Researcher: The target is a DUF6948 domain-containing protein.

Target sequence: MEERICINGIEYERVKPVGELPYVIARTYSAGVFAGYLKERNGKEGTLLNARRIWYWDGAASLSQLAMEGTSKPTNCKFPIAVEQVVLTEIVEVLTVTRAGKKSIEEVPVWKK

Starting minibinder sequence: QSPEEQNRLIDEAFERYSDDPAFQAAFNREPNRLIDEGIGGGRDNPELRRRFAEFAQRFAASQ

Predicted complex (target, then binder):
């Protein structure tokens, strides 16, 4: 995933731009559901970047439909503001999100009080 | 209970309790409970909305 480069005799790893990472929905056993860019995964652990919690969704029959098609009722969803990074320790599943799903999920209004 | 009332109950619960750790923990686990129970189907999944509204009411009653 990361490329290595050498500058002044010091080896560095090139960090991929966030937009090149796969956009996924990660469901966890007890920490909830997130949509974001998958930076890395090791067993049940993973790191998502620019992640939005999917606290409650409407307008899709399942997380699968949300991942594939997005939501038909974005204003009924409860997706808080994205966080720069979340580290998850209880990943149960990771769903690849389509371009249509990503556009829809990203356009859901930020839920805030 | 109508779909509009269900939406209102969910909205009110989030407005009132979203900062409460007990609410957060319960709502973080609710999708898994629904998935474990095989709840799905339908275009907009009215059973999902019903279950969240029902849970929101029970949470409020316990406060």
């Amino acid at each position: 995933m990361e490329e290595r480069i050498c500058i002044n005799g010091i080896e560095y790893e090139r960090v991929k731009p966030v937009g090149e990472l796969p956009y996924v929905i990660a469901r966890t056993y007890s920490a909830g559901v997130f949509a974001g860019y998958l930076k890395e995964r090791n067993g049940k652990e993973g790191t998502l970047l620019n992640a939005r919690r999917i606290w409650y969704w409407d307008g899709a029959a399942s997380l699968s439909q949300l991942a594939m098609e997005g939501t038909s009722k974005p204003t009924n969803c409860k997706f808080p503001i994205a966080v720069e990074q979340v580290v998850l320790t209880e990943i149960v599943e990771v769903l690849t999100v389509t371009r249509a799903g990503k556009k829809s999920i990203e356009e859901v209004p930020v839920w805030k009080k | 209970q109508s779909p509009e009332e269900q939406n209102r109950l969910i909205d009110e619960a989030f407005e009132r309790y979203s900062d409460d750790p007990a609410f957060q923990a319960a709502f973080n686990r609710e999708p898994n409970r629904l998935i474990d129970e095989g709840i799905g189907g339908g275009r907009d999944n009215p059973e999902l909305r019903r279950r969240f509204a029902e849970f929101a009411q029970r949470f409020a009653a316990s406060q």

Modeller: All structures and outcomes here are computed predictions, plausible but unconfirmed by measurement.

Researcher: Give me a call on the binder changes S18->M and G42->Y: keep, cut, or indifferent?

Modeller: Cut; predicted binding worsens. Both positions lie in binder loops, where S18 rests against the target's W55 and W111, and G42 grazes its A61 and Q65. The variant cannot be placed reliably, so crowding by the larger side chains is only a guess. The starting design remains the current lead.

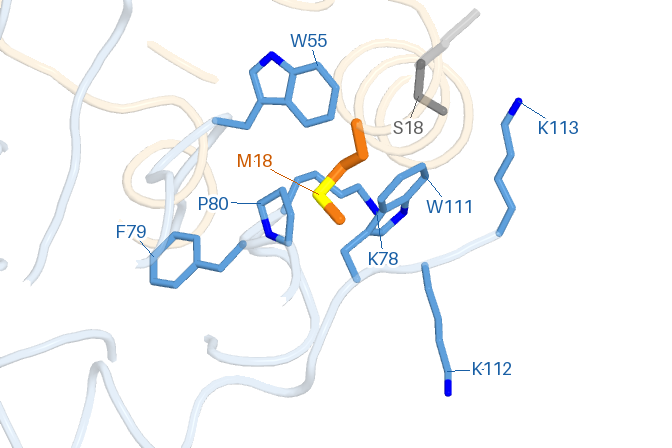
S18->M laid onto the earlier pose, with the old side chain gray, the new one orange, and target residues including W55, W111 and K113 blue. Throughout, dashed lines are the polar contacts of just the one model drawn; only those that persist from model to model count as bonds in the text.

Researcher: Should Q24->E with F52->L be considered a downgrade from the current lead?

Modeller: Yes, a predicted downgrade. Q24, in the binder's second helix, lies against target W55, and F52, in its third, against target Y56. Adding a charge beside one ring and shrinking the partner of the other could each hurt, but there is no dependable pose to show what happens.

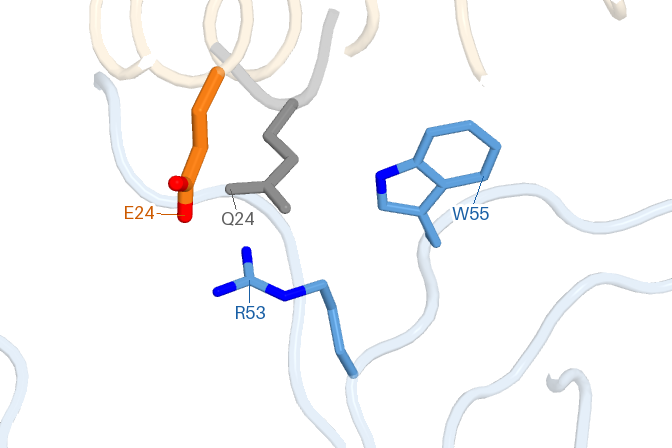
Q24->E beside target R53 and W55.

Researcher: Is the variant with F27->Y and P31->Q worse at binding than the current lead?

Modeller: No, it's predicted to be far better, and it becomes the current lead. In the binder's second helix, F27 only brushes target W55, whereas tyrosine lies against it and hydrogen-bonds to its backbone. Binder P31 sits against target V33 and W57; glutamine instead bonds to the backbone of target I54 and W55. Both new side chains add polar groups suited to exposed backbone, though neither can take the credit alone.

The pose also shifts. Binder I35 gains contact with target W57, binder D36 a salt bridge to target R27, and binder R43 a backbone hydrogen bond to target D58. The binder's F14, S18 and N28 give up links to the target's Y56, W55 and R53, respectively.

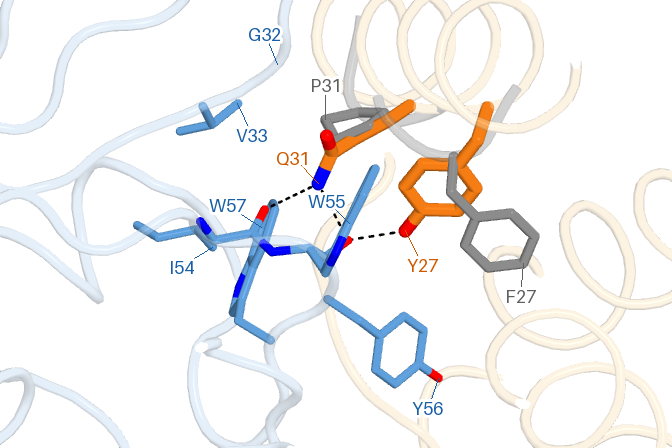
F27->Y and P31->Q among target V33, I54, W55 and W57.

Researcher: In the model, do Y27->K and I35->L tighten or loosen the complex?

Modeller: They loosen the modelled complex greatly, so both are dropped. Lysine keeps the tyrosine's packing and backbone hydrogen bond with target W55. Further along the second helix, leucine meets target R27, W57 and L63, just as isoleucine does. Binder F14 and F23 even gain packing, so the contacts don't explain this loss.

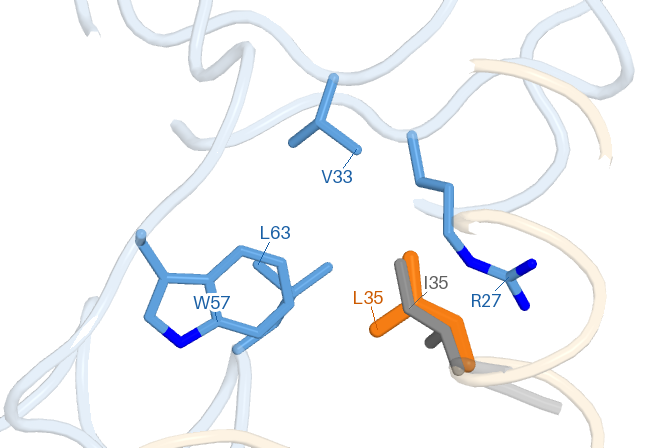
I35->L with target R27, V33, W57 and L63.

Researcher: True or false: N32->W would outperform the current lead in binding the target.

Modeller: False, it is expected to underperform by a wide margin. Binder N32, in the second helix, hydrogen-bonds to target R27. The tryptophan variant has a backbone hydrogen bond there and spreads across target R27, T28, Y29 and V92. It touches more of the target yet fares worse, suggesting that a bulky ring is a poor substitute for a compact polar group here.

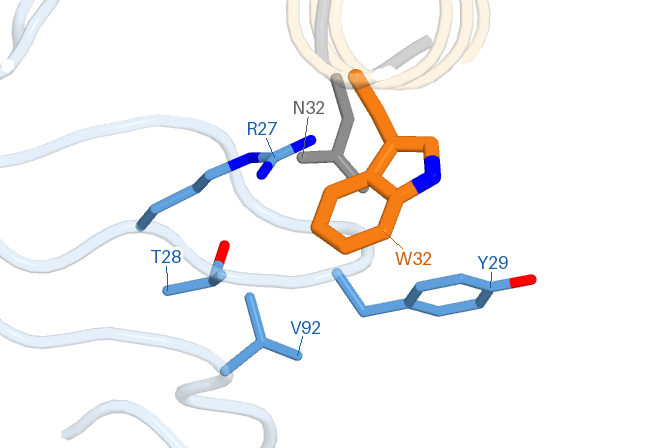
N32->W with target R27, T28, Y29 and V92.

Researcher: Is the variant with Y27->V and N32->T going to bind worse?

Modeller: Yes, far worse in the prediction, with no trustworthy pose. Valine lacks the ring and hydroxyl that binder Y27 presents to target W55, and branched threonine may not reproduce the asparagine's bond to target R27. Both explanations are inferences, and this round cannot separate them.

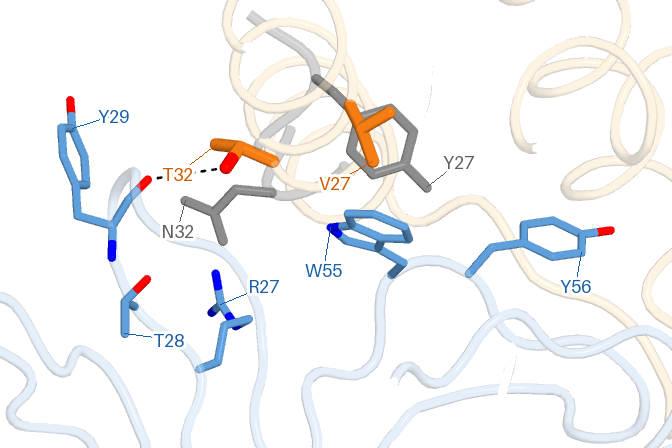
Y27->V and N32->T near target R27, Y29, W55 and Y56.

Researcher: What's your call on D19->N with N32->Q: keep, cut, or indifferent?

Modeller: Cut; computed binding worsens. D19, in a binder loop, forms a salt bridge with target K113, which the neutral asparagine hardly reaches. Glutamine at binder position 32 still hydrogen-bonds to target R27 and also leans against it. The lost charge pair is a plausible cause, although the longer glutamine could contribute.

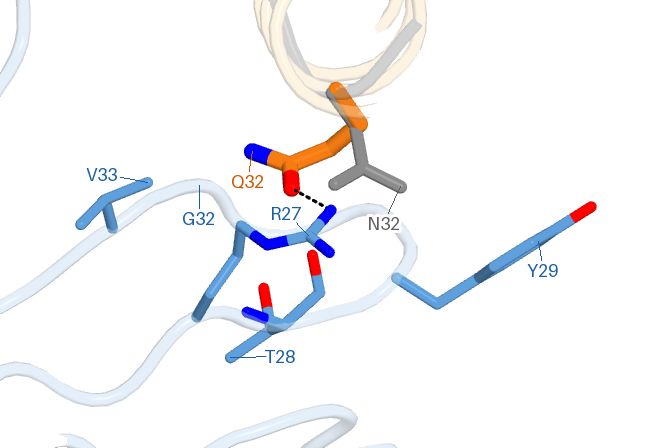
N32->Q near target R27, T28 and Y29.

Researcher: Should we regard D36->A as a downgrade?

Modeller: No, a predicted upgrade, and it joins the current lead. The aspartate, in the binder's second helix, has a salt bridge with target R27, while alanine scarcely meets it. Elsewhere, binder F14 gains packing with target Y56 and binder N32 with target Y29, and the backbones of binder G41 and target A60 form a hydrogen bond. Perhaps the salt bridge is worth little, since charged groups must shed water to pair, and the smaller residue lets its neighbours settle.

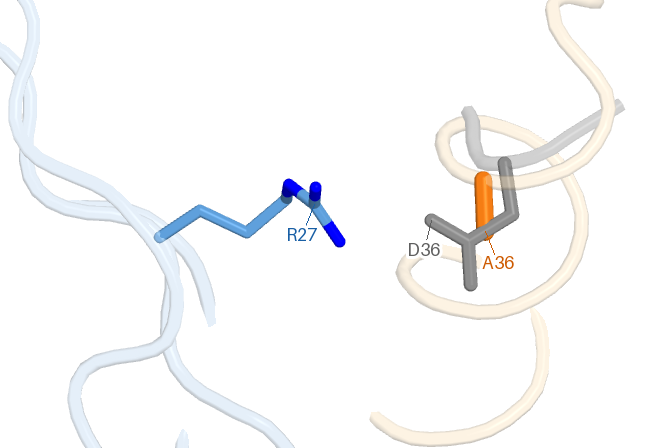
D36->A beside target R27.

Researcher: Is the variant with G40->T and F52->Y a worse binder than the current lead?

Modeller: No, it's modelled as better, and both changes carry forward. G40, in a binder loop, only skims target W57 and A61. Threonine fits against that tryptophan and hydrogen-bonds to the alanine's backbone, which suits a side chain with both a methyl and a hydroxyl. Binder position 52 contacts target Y56 with either ring.

Binder G41 loses its backbone bonds to target A60 and A61, and binder F14 leaves target Y56. The new contacts point toward threonine as the source of the gain, but it isn't tested alone.

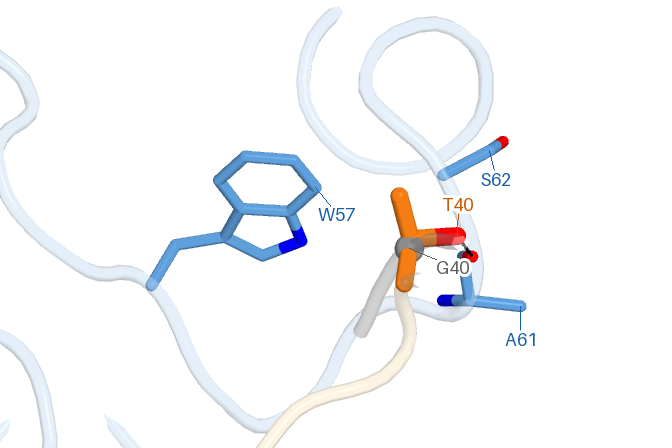
G40->T with target W57, A61 and S62.

Researcher: Do N32->S and A36->D tighten or loosen the modelled complex?

Modeller: Neither; predicted binding is about the same, and the current lead stays. Serine keeps the asparagine's hydrogen bonds to target R27 and the backbone of target Y29, but loses the packing on the latter. Aspartate restores the salt bridge to target R27, and binder G41 regains its backbone bond with target A61. Serine seems tolerable, though the two changes could be offsetting each other.

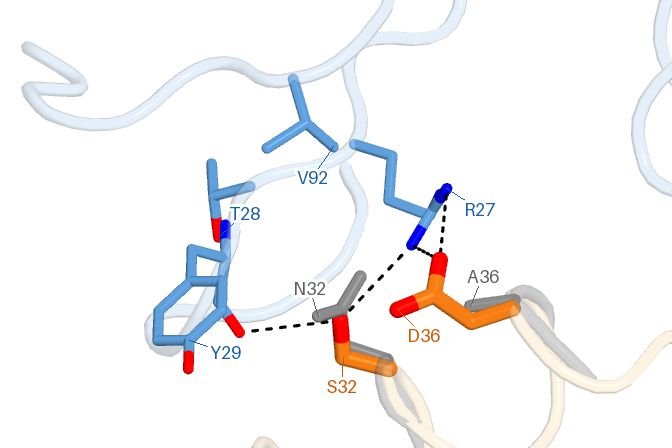
N32->S and A36->D with target R27, T28, Y29 and V92.

Researcher: True or false: F14->M with E15->K would outperform the current lead.

Modeller: False, it is predicted to underperform. In the binder's first helix, F14 touches target W55, K78 and W111, and methionine loses the last of these. Lysine at binder position 15 retains the backbone hydrogen bond to target K113 but no longer lies against it. Binder R43 also loses its hold on target D58. Either the missing ring or a positive charge near the target's lysine could be responsible.

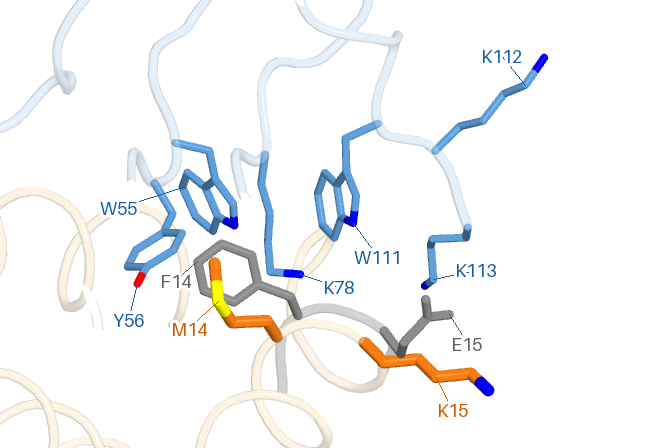
F14->M and E15->K among target W55, K78, W111 and K113.

Researcher: Is Y27->V with R43->I going to bind the target worse?

Modeller: Yes, far worse by the model. Valine still touches target W55 but loses the bond to its backbone. R43, in a binder loop, has packing and backbone hydrogen bonds with target Y56 and D58; isoleucine simply rests against target D58 and K73. Binder R29 loses target S30, and binder I35 loses target L63.

The missing hydrogen bonds may outweigh both new contacts elsewhere and the removal of a positive charge near target K78, but the blame can't be divided between the changes.

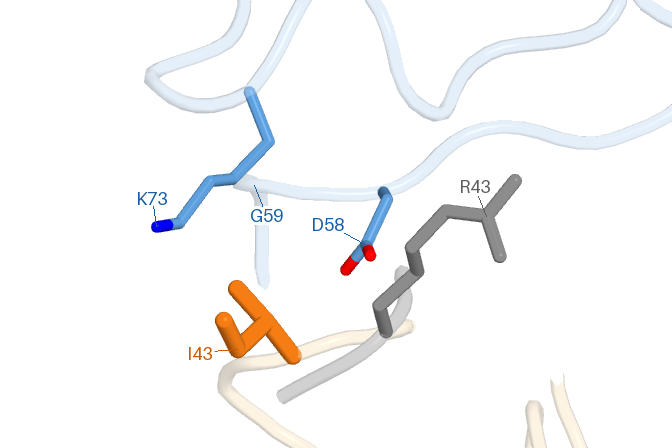
R43->I near target D58, G59 and K73, with the old binder laid onto the new pose.

Researcher: Keep, cut, or indifferent on R8->A with R29->L?

Modeller: Keep; predicted binding improves, making this the current lead. Position 8, in the binder's first helix, has no lasting target contact with either residue. In the second helix, binder R29 touches target S30, and leucine adds target Y29. A nonpolar side chain beside that aromatic ring is a reasonable explanation, although helix-friendly alanine might help indirectly.

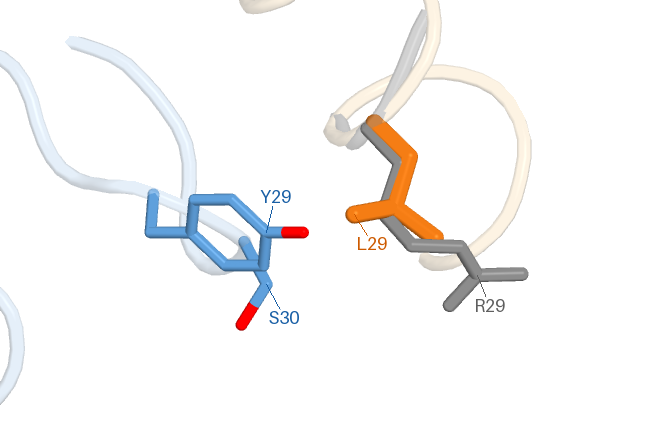
R29->L beside target Y29 and S30.

Researcher: Would Y27->F with I35->E count as a downgrade?

Modeller: Yes, a large predicted downgrade, and the binder has no reliable placement. Phenylalanine lacks the hydroxyl that tyrosine can offer the backbone of target W55. Glutamate puts a charge where isoleucine meets target R27, W57 and L63. Despite the arginine, that patch is largely nonpolar and may suit an acid poorly, but either change could drive the loss.

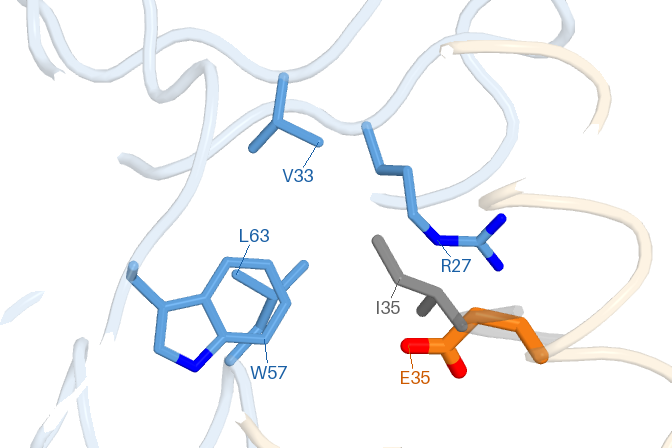
I35->E with target R27, V33, W57 and L63.

Researcher: Is Y27->L alone worse at binding than the current lead?

Modeller: Yes, it's computed to be worse. Leucine stays against target W55 but cannot hydrogen-bond through its side chain. The binder's E15 and L29 also lose packing with the target's K113 and Y29, and binder R43 loses its backbone bond to target Y56. This round isolates position 27 and suggests that nonpolar contact alone falls short of tyrosine's ring and hydroxyl together.

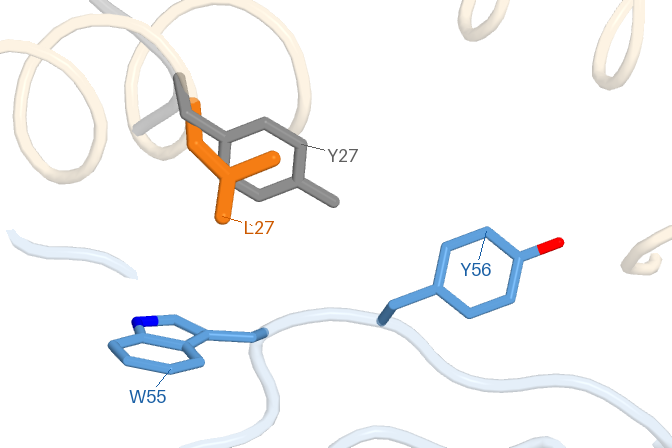
Y27->L beside target W55 and Y56.

Researcher: In the model, does N32->D tighten or loosen the complex?

Modeller: It loosens the predicted complex. Asparagine hydrogen-bonds to target R27 and to the backbone of target Y29. Aspartate makes a salt bridge with the arginine and still touches the tyrosine, but the backbone bond disappears. Since the two are nearly the same size, the likely lesson is that a neutral hydrogen-bond donor suits this spot better than a charge.

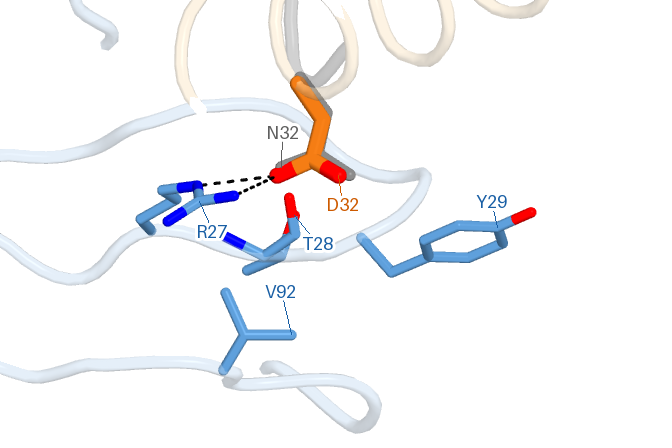
N32->D with target R27, T28, Y29 and V92.

Researcher: True or false: E15->D would outperform the current lead.

Modeller: False, the two are expected to roughly tie, so glutamate stays. Binder E15 has packing and a backbone hydrogen bond with target K113, whereas the shorter aspartate only grazes target W111 and K113. Those glutamate contacts apparently contribute little.

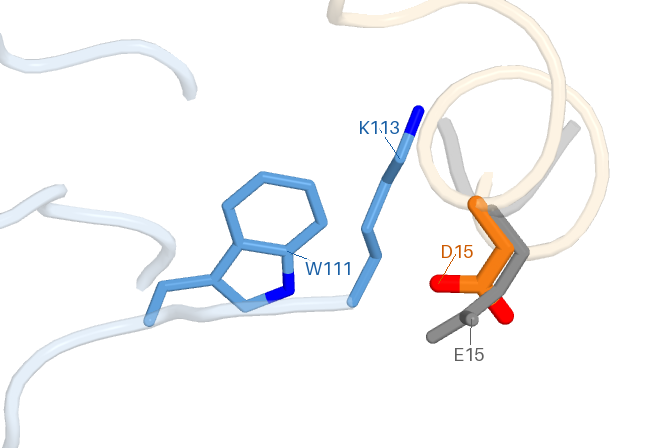
E15->D beside target W111 and K113.

Researcher: Which design comes out best overall?

Modeller: The one carrying R8->A, F27->Y, R29->L, P31->Q, D36->A, G40->T and F52->Y. It is predicted to bind far better than the start, and its interface is modelled with confidence.

Final sequence: QSPEEQNALIDEAFERYSDDPAFQAAYNLEQNRLIAEGITGGRDNPELRRRYAEFAQRFAASQ

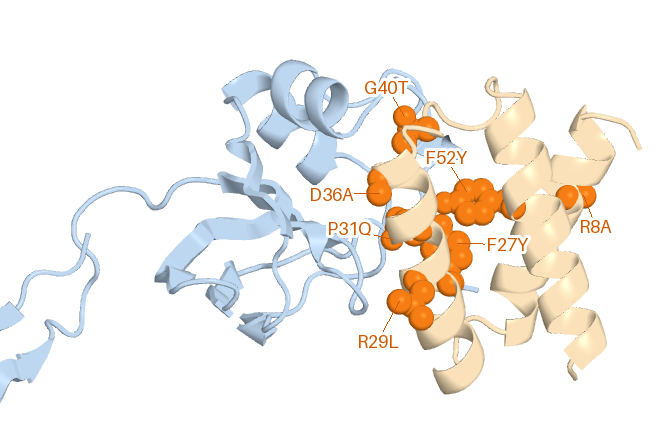
The whole final complex, with the target pale blue, the binder pale orange, and side chains that differ from the start as orange spheres.

Researcher: What does this target want from a binder?

Modeller: The predictions favor a helix that covers the target's W55 and W57 while hydrogen-bonding to nearby backbone. On the binder, that means tyrosine at 27 and glutamine at 31, which arrive together and engage target I54 and W55. Binder position 32 does best with a compact, neutral polar residue facing target R27 and Y29: asparagine, or possibly serine. Nonpolar binder residues flank it, with L29 on target Y29 and I35 on target W57 and L63.

Around that helix, the evidence comes from paired changes. It favors binder T40 against target W57 and A61, binder R43 along target Y56 and D58, an aromatic at binder position 14 against target W55 and W111, and an acid at binder position 19 for target K113.

The predictions argue against aliphatic replacements at binder position 27, bulk or negative charge at 32 and, less certainly, replacing I35. They also caution against adding salt bridges for their own sake: at both binder positions 32 and 36, a single-change comparison favors a neutral residue over an aspartate paired with target R27.